# Fitting a minibinder to a MarR-type protein

How does a binder grip helices that offer little more than alanine methyl groups in some places and long, charged arginines in others? That is the problem at this site on an HTH marR-type domain-containing protein from Actinomycetes. All structures and binding outcomes here come from computation, not measurement.

Target sequence: MDSHLAAVEQALIAMRRSQSRRALAELAVPAFDVLDVVETAERTGTQATVSSVASALHVDQPRASKLVTSAVDSGLVSRVADKADGRRVLLVRTPRGRATSAELHRARQAACASAMDGWTDEERVAFAELLTRFVSVFGAR

The starting design, a 68-residue minibinder with two helices at the interface: MTKEEKKKIFEKYKKDSEKDFNKLLEEVEKRLKAKGLEEEAKIVSMALRATYDITIGFRTADFNIALS

Predicted starting complex, target first:
Amino acid sequence: MDSHLAAVEQALIAMRRSQSRRALAELAVPAFDVLDVVETAERTGTQATVSSVASALHVDQPRASKLVTSAVDSGLVSRVADKADGRRVLLVRTPRGRATSAELHRARQAACASAMDGWTDEERVAFAELLTRFVSVFGAR
Amino acid sequence: MTKEEKKKIFEKYKKDSEKDFNKLLEEVEKRLKAKGLEEEAKIVSMALRATYDITIGFRTADFNIALS
């Protein structure tokens, strides 16, 4: 019996249960999910569209369209015409969207640091490396 | 809904979530120790606490920025 697999299994079950509270859905900020997708496209030199948002967030086209509209209405993202195809609409961050992205990154990383308070430097480095490797297997597909 | 009402809902969410998480953590520790996995129980507990704290921290960060 692989004792480490049993421990990983129990941890994953617990994580799922701990994140199933109804109140989480009521306080979600879906516009920030769209903002993150557009930021990633900008950083990697790829184009963001309603279709790519749908793919990234694992939602259908109508839901992605509603989420994009909400992010636009919030002033975080804007629609611009694709210079190569004027009928195609691309998504870019506004100046407020870029500032919001920067603020979110700082606050979220501060939360990570706080959550690892009391950890050794070796533990923090190992956790970051192993978590990144673990997630890349799931996130690749 | 007012900013004050949203803050109250969020604070109640955090309080209730912490209570439920602590019970869940105890349950996981108990199950692993019963299987003879005491060292693994310590590691899993530390990882679960960090993951939970990160999750709450992300939601707190997003909530505060959205409220501003």
């Amino acid at each position: 019996m692989d004792s480490h697999l049993a421990a990983v299994e129990q941890a994953l079950i617990a994580m799922r249960r701990s994140q199933s509270r109804r109140a989480l859905a009521e306080l979600a900020v879906p516009a920030f999910d769209v903002l993150d997708v557009v930021e990633t496209a900008e950083r990697t030199g790829t184009q963001a569209t309603v279709s790519s948002v749908a793919s990234a967030l694992h939602v259908d086209q109508p839901r992605a369209s509603k989420l994009v509209t909400s992010a636009v209405d919030s002033g975080l993202v804007s629609r611009v015409a694709d210079k190569a195809d004027g009928r195609r609409v691309l998504l870019v961050r506004t100046p407020r969207g870029r500032a919001t992205s920067a603020e979110l990154h700082r606050a979220r990383q501060a939360a990570c640091a706080s959550a690892m308070d009391g950890w050794t430097d070796e533990e923090r480095v190992a956790f970051a490396e192993l978590l990144t490797r673990f997630v890349s297997v799931f996130g690749a597909r | 809904m007012t900013k004050e009402e949203k803050k109250k809902i969020f604070e109640k969410y955090k309080k209730d979530s912490e209570k439920d998480f602590n019970k869940l953590l105890e349950e996981v520790e108990k199950r692993l120790k019963a299987k003879g996995l005491e060292e693994e129980a310590k590691i899993v507990s530390m990882a679960l606490r960090a993951t939970y704290d990160i999750t709450i921290g992300f939601r707190t960060a997003d909530f505060n920025i959205a409220l501003s």

Each candidate makes substitutions in the best design so far, and they carry forward only if it comes out ahead.

## Alanine 50 to valine

Is there room to change alanine 50 to valine?

Prediction: The modelled interaction gets much weaker. Ala50, in the binder's second helix, rests against target Trp119; with valine, no reliable pose emerges. The branched side chain probably crowds a close fit.

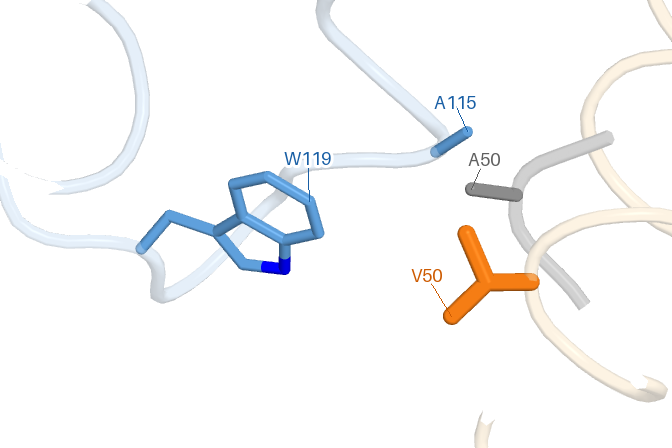
Alanine 50 (gray) to valine (orange), with target Ala115 and Trp119 (blue). Throughout, dashed lines are the polar contacts of just the one model drawn; the text follows the consensus of the predictions, so the two can differ.

## Alanine 66 to serine

What does changing alanine 66 to serine do?

Prediction: It comes out ahead and is kept. Near the second helix's end, either residue touches target Val29 and Phe32. Contacts shift elsewhere, with binder Leu48 reaching target Met15, but none clearly explains the gain.

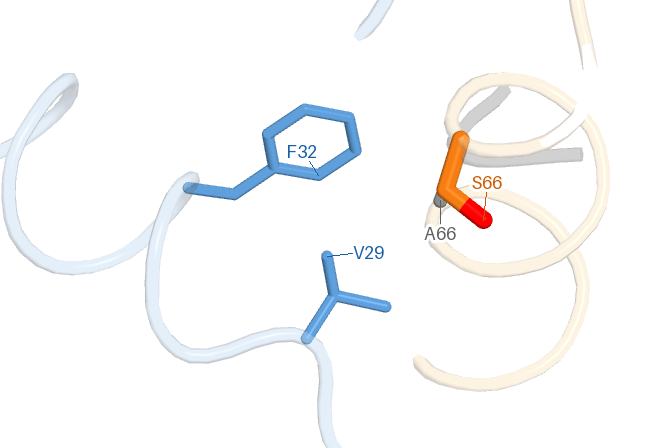
Alanine 66 to serine, beside target Val29 and Phe32.

## Glutamate 40 to serine, serine 66 to leucine

How do glutamate 40 to serine and serine 66 to leucine fare together?

Prediction: They score far below the best design so far. The binder can no longer be placed confidently. Losing Glu40's hydrogen bond to target Ser3 could matter, as could leucine's fit, but their effects cannot be separated.

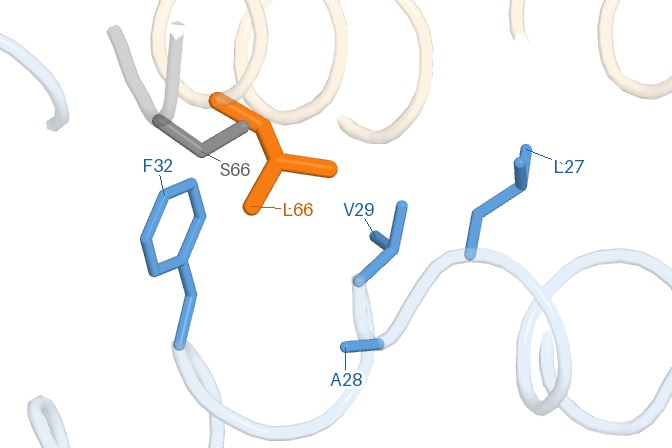
Serine 66 to leucine, with target Leu27, Ala28, Val29 and Phe32.

## Methionine 46 to lysine

Does adding charge, through methionine 46 to lysine, matter?

Prediction: Modelled binding is about the same, so methionine stays. Lysine preserves the packing against target Trp119 and adds a salt bridge to target Glu123, perhaps worth little in competition with water.

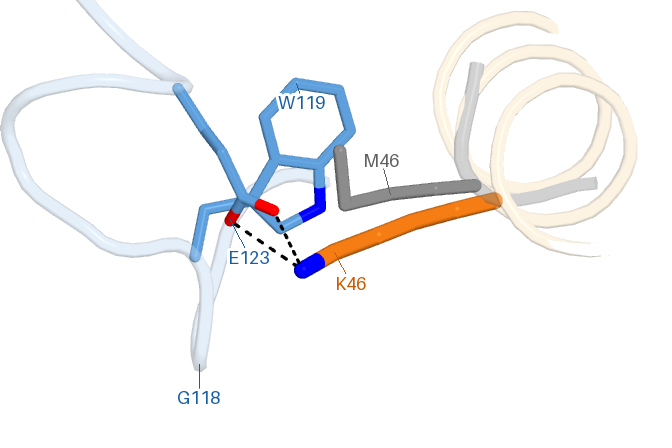
Methionine 46 to lysine, near target Trp119 and Glu123.

## Phenylalanine 58 to aspartate

What follows from changing phenylalanine 58 to aspartate?

Prediction: The substitution is predicted to weaken binding greatly. The ring lies against target Arg108 and Cys112, whereas aspartate yields no dependable pose. Despite the arginine's charge, this patch appears to need nonpolar bulk.

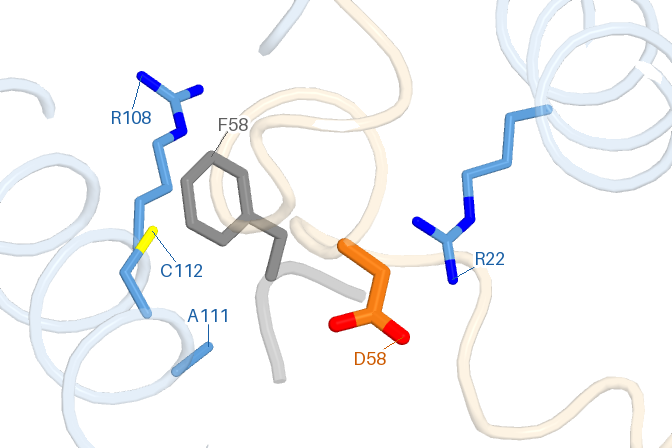
Phenylalanine 58 to aspartate, with target Arg22, Arg108, Ala111 and Cys112.

## Leucine 32 to isoleucine, leucine 48 to lysine, isoleucine 54 to leucine

What if leucine 48 to lysine accompanies leucine 32 to isoleucine and isoleucine 54 to leucine?

Prediction: This candidate falls far behind. Position 32 lets go of target Ala7 and Gln10, position 48 of target Ala11, Ala14 and Met15, and position 54 of target Ala115. Lysine facing a nonpolar patch is a plausible cause, though not an isolated one.

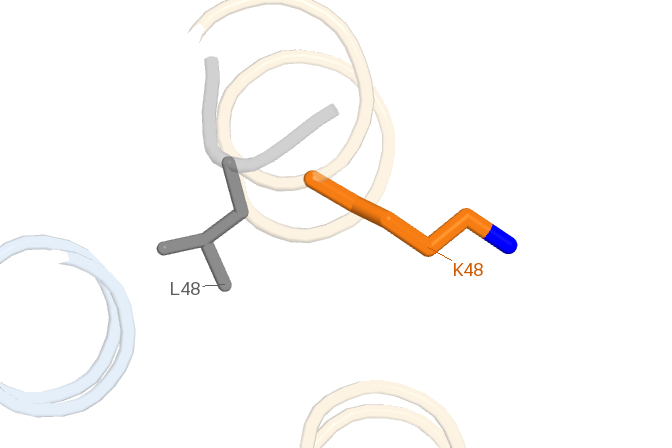
Leucine 48 to lysine, with the old binder laid onto the new pose and no target residue close enough to draw.

## Arginine 31 to leucine, methionine 46 to phenylalanine, threonine 55 to isoleucine

Do arginine 31 to leucine, methionine 46 to phenylalanine and threonine 55 to isoleucine suit the site?

Prediction: Together they are predicted to impair binding. Leu31 removes a like charge near target Arg17, Phe46 still meets target Trp119, and position 55 trades target Leu24 for Met15 and Ser18. Lost contacts along the binder's first helix may outweigh any benefit.

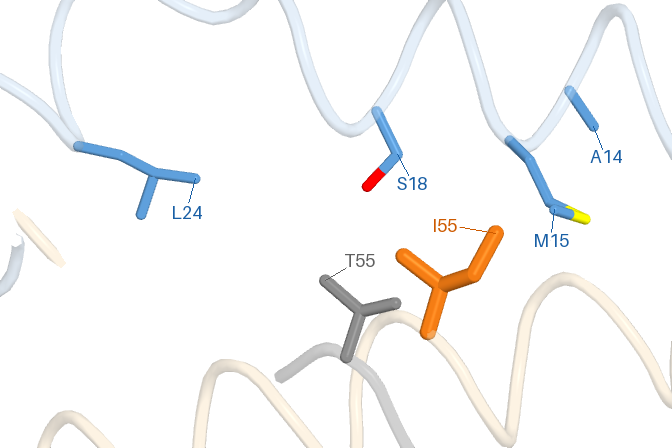
Threonine 55 to isoleucine, among target Ala14, Met15, Ser18 and Leu24.

## Isoleucine 9 to lysine, aspartate 62 to glutamate, phenylalanine 63 to leucine

What comes of isoleucine 9 to lysine, aspartate 62 to glutamate and phenylalanine 63 to leucine?

Prediction: The modelled interaction gets stronger, and all three carry forward. Where Ile9 had no steady partner, Lys9 forms a salt bridge with target Glu26 and touches target Leu27. Glu62 retains the salt bridge to target Arg108, while position 63 still only grazes the target. The new charge pair may help, though it is not tested alone.

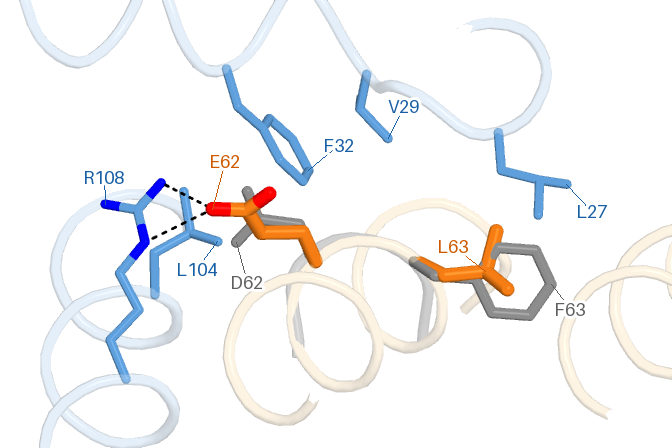
Aspartate 62 to glutamate and phenylalanine 63 to leucine, with target Leu27, Phe32 and Arg108.

## Methionine 46 to serine, isoleucine 56 to leucine, glutamate 62 to aspartate

How does the binder take methionine 46 to serine, isoleucine 56 to leucine and glutamate 62 to aspartate?

Prediction: Computed binding weakens sharply. Ser46 loses contact with target Trp119, Asp62 still pairs with target Arg108, and position 56 has no lasting contact either way. Uncovering the tryptophan may contribute.

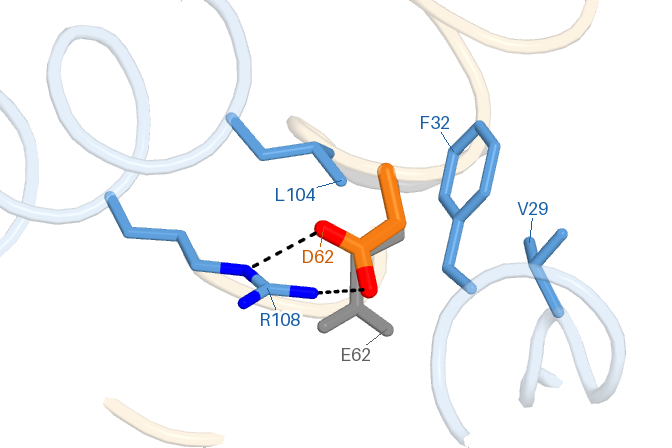
Glutamate 62 to aspartate, near target Val29, Phe32 and Arg108.

## Leucine 24 to arginine, arginine 31 to methionine, glutamate 40 to lysine

What happens when leucine 24 to arginine, arginine 31 to methionine and glutamate 40 to lysine redistribute charge?

Prediction: The candidate roughly ties and is not kept. Met31 settles against target Gln10, but Arg24 brings a like charge near target Arg17, and Lys40 gives up the hydrogen bond to target Ser3. Gains and losses may cancel.

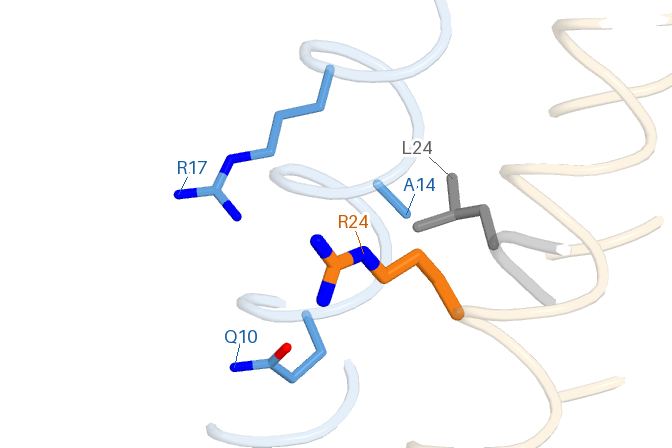
Leucine 24 to arginine, with target Gln10, Ala14 and Arg17.

## Leucine 37 to serine, isoleucine 54 to glycine

What is the effect of trimming leucine 37 to serine and isoleucine 54 to glycine?

Prediction: The pair comes out behind. In the binder's loop, position 37 leaves target Ser3, while glycine cannot reproduce Ile54's packing against target Cys112 and Ala115. The pose shifts, possibly reflecting lost bulk or a more flexible helix.

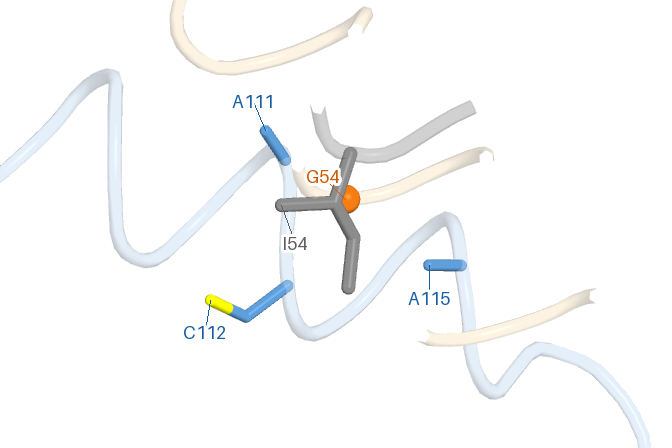
Isoleucine 54 to glycine, beside target Ala111, Cys112 and Ala115.

## Isoleucine 65 to asparagine

How does the site respond to isoleucine 65 to asparagine?

Prediction: This substitution is predicted to impair binding severely. Isoleucine nestles among target Phe32, Glu103 and Leu104; asparagine leaves the pose uncertain. A polar amide is probably a poor match for that largely greasy surface.

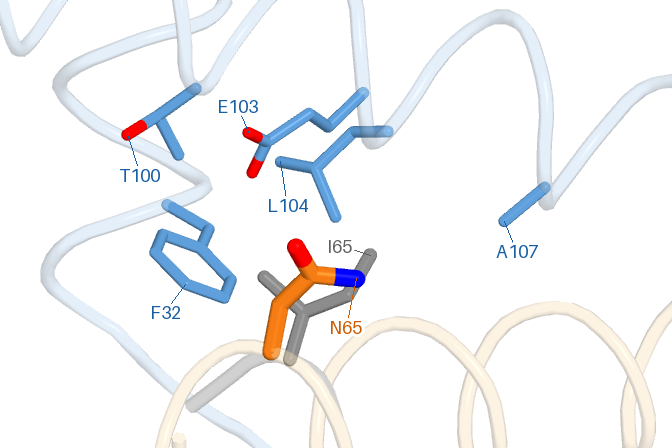
Isoleucine 65 to asparagine, among target Phe32, Glu103 and Leu104.

## Threonine 51 to isoleucine, threonine 55 to asparagine

Where do threonine 51 to isoleucine and threonine 55 to asparagine lead?

Prediction: They score above the best design so far and are both kept. Position 51 still meets target Met15, position 55 has no steady partner before or after, and binder Leu32 gains target Ala7. Isoleucine may suit the nonpolar methionine better, but neither substitution is tested alone.

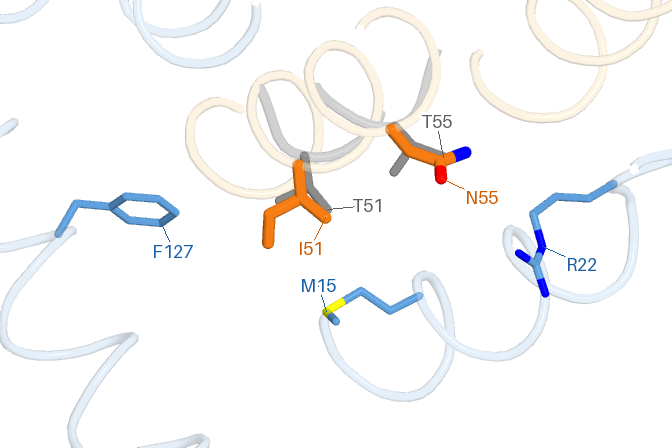
Threonine 51 to isoleucine and threonine 55 to asparagine, with target Met15, Arg22 and Phe127.

## Glutamate 62 to aspartate, serine 66 to alanine

What about returning glutamate 62 to aspartate and serine 66 to alanine?

Prediction: The modelled interaction gets weaker. Both positions keep their partners, but binder Leu48 loses target Ala14 and binder Phe58 loses target Ala111, suggesting a change in how the helix sits.

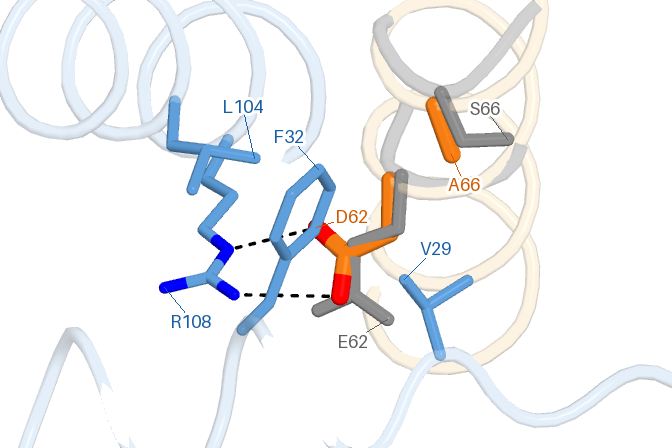
Glutamate 62 to aspartate and serine 66 to alanine, near target Val29, Phe32 and Arg108.

## Methionine 1 to lysine, leucine 48 to threonine, serine 66 to tyrosine

Do methionine 1 to lysine, leucine 48 to threonine and serine 66 to tyrosine shift the balance?

Prediction: Modelled binding holds about level, and none is adopted. Lys1 finds no regular partner, Thr48 retains only target Ala11, and Tyr66 still lies against target Val29 and Phe32. New hydrogen bonds from binder Lys6 and Ser17 to the target backbone may offset lost packing.

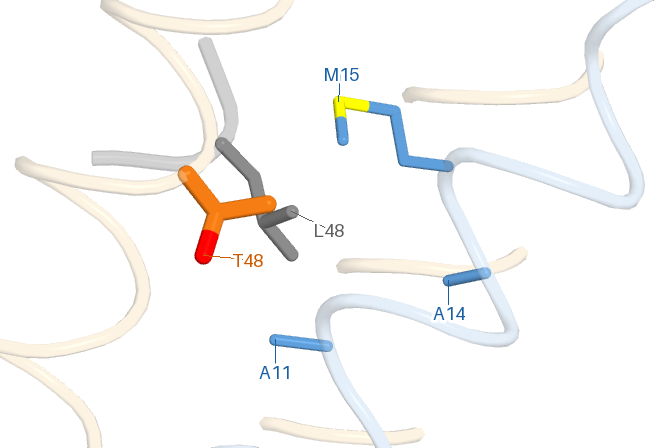
Leucine 48 to threonine, with target Ala11, Ala14 and Met15.

## Methionine 46 to leucine, alanine 61 to leucine

How do methionine 46 to leucine and alanine 61 to leucine perform?

Prediction: They come out far behind. Leu46 loses target Trp119 and Glu123, while Leu61 still touches target Ala107. Lost packing, crowding at position 61 or both could be responsible.

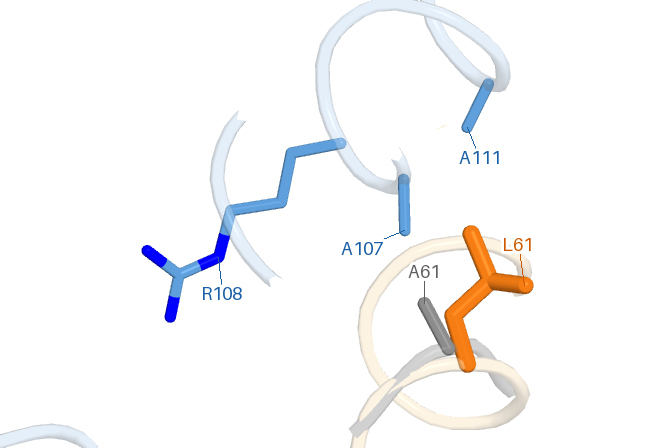
Alanine 61 to leucine, beside target Ala107, Arg108 and Ala111.

## The resulting design

The overall best carries Lys9, Ile51, Asn55, Glu62, Leu63 and Ser66. It comes out far ahead of the start in the prediction, with a confidently modelled interface.

Final sequence: MTKEEKKKKFEKYKKDSEKDFNKLLEEVEKRLKAKGLEEEAKIVSMALRAIYDINIGFRTAELNISLS

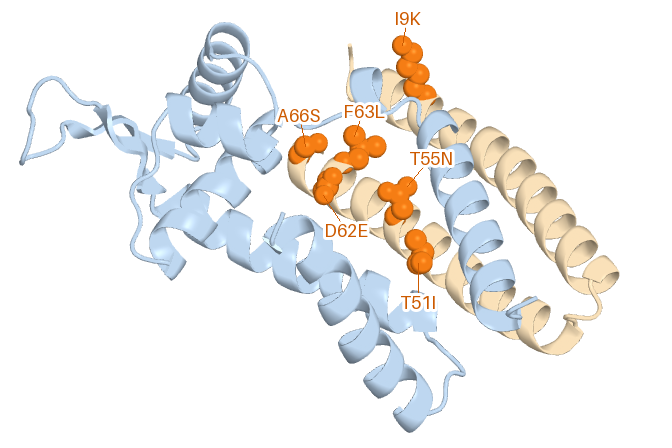
The final complex, with the target pale blue, the binder pale orange and side chains that differ from the start as orange spheres.

## What this target wants

The predictions favor a nonpolar stripe along the binder's second helix: Leu48 and Ile51 on target Met15, Ile54 and Phe58 around target Cys112, and Ile65 against target Phe32 and Leu104. At target Trp119, they favor small Ala50 and a long, flexible methionine or lysine at binder position 46.

Around that stripe, the favored design pairs Lys9 with target Glu26 and Glu62 with target Arg108, though neither substitution is isolated. Serine is preferred over alanine at binder position 66.

The clearest things to avoid in the binder are valine at 50, aspartate at 58 and asparagine at 65, each predicted to weaken binding greatly on its own. Lysine at 48, glycine at 54, leucine at 61 and serine or leucine at 46 are also suspect, but only on evidence from combined substitutions.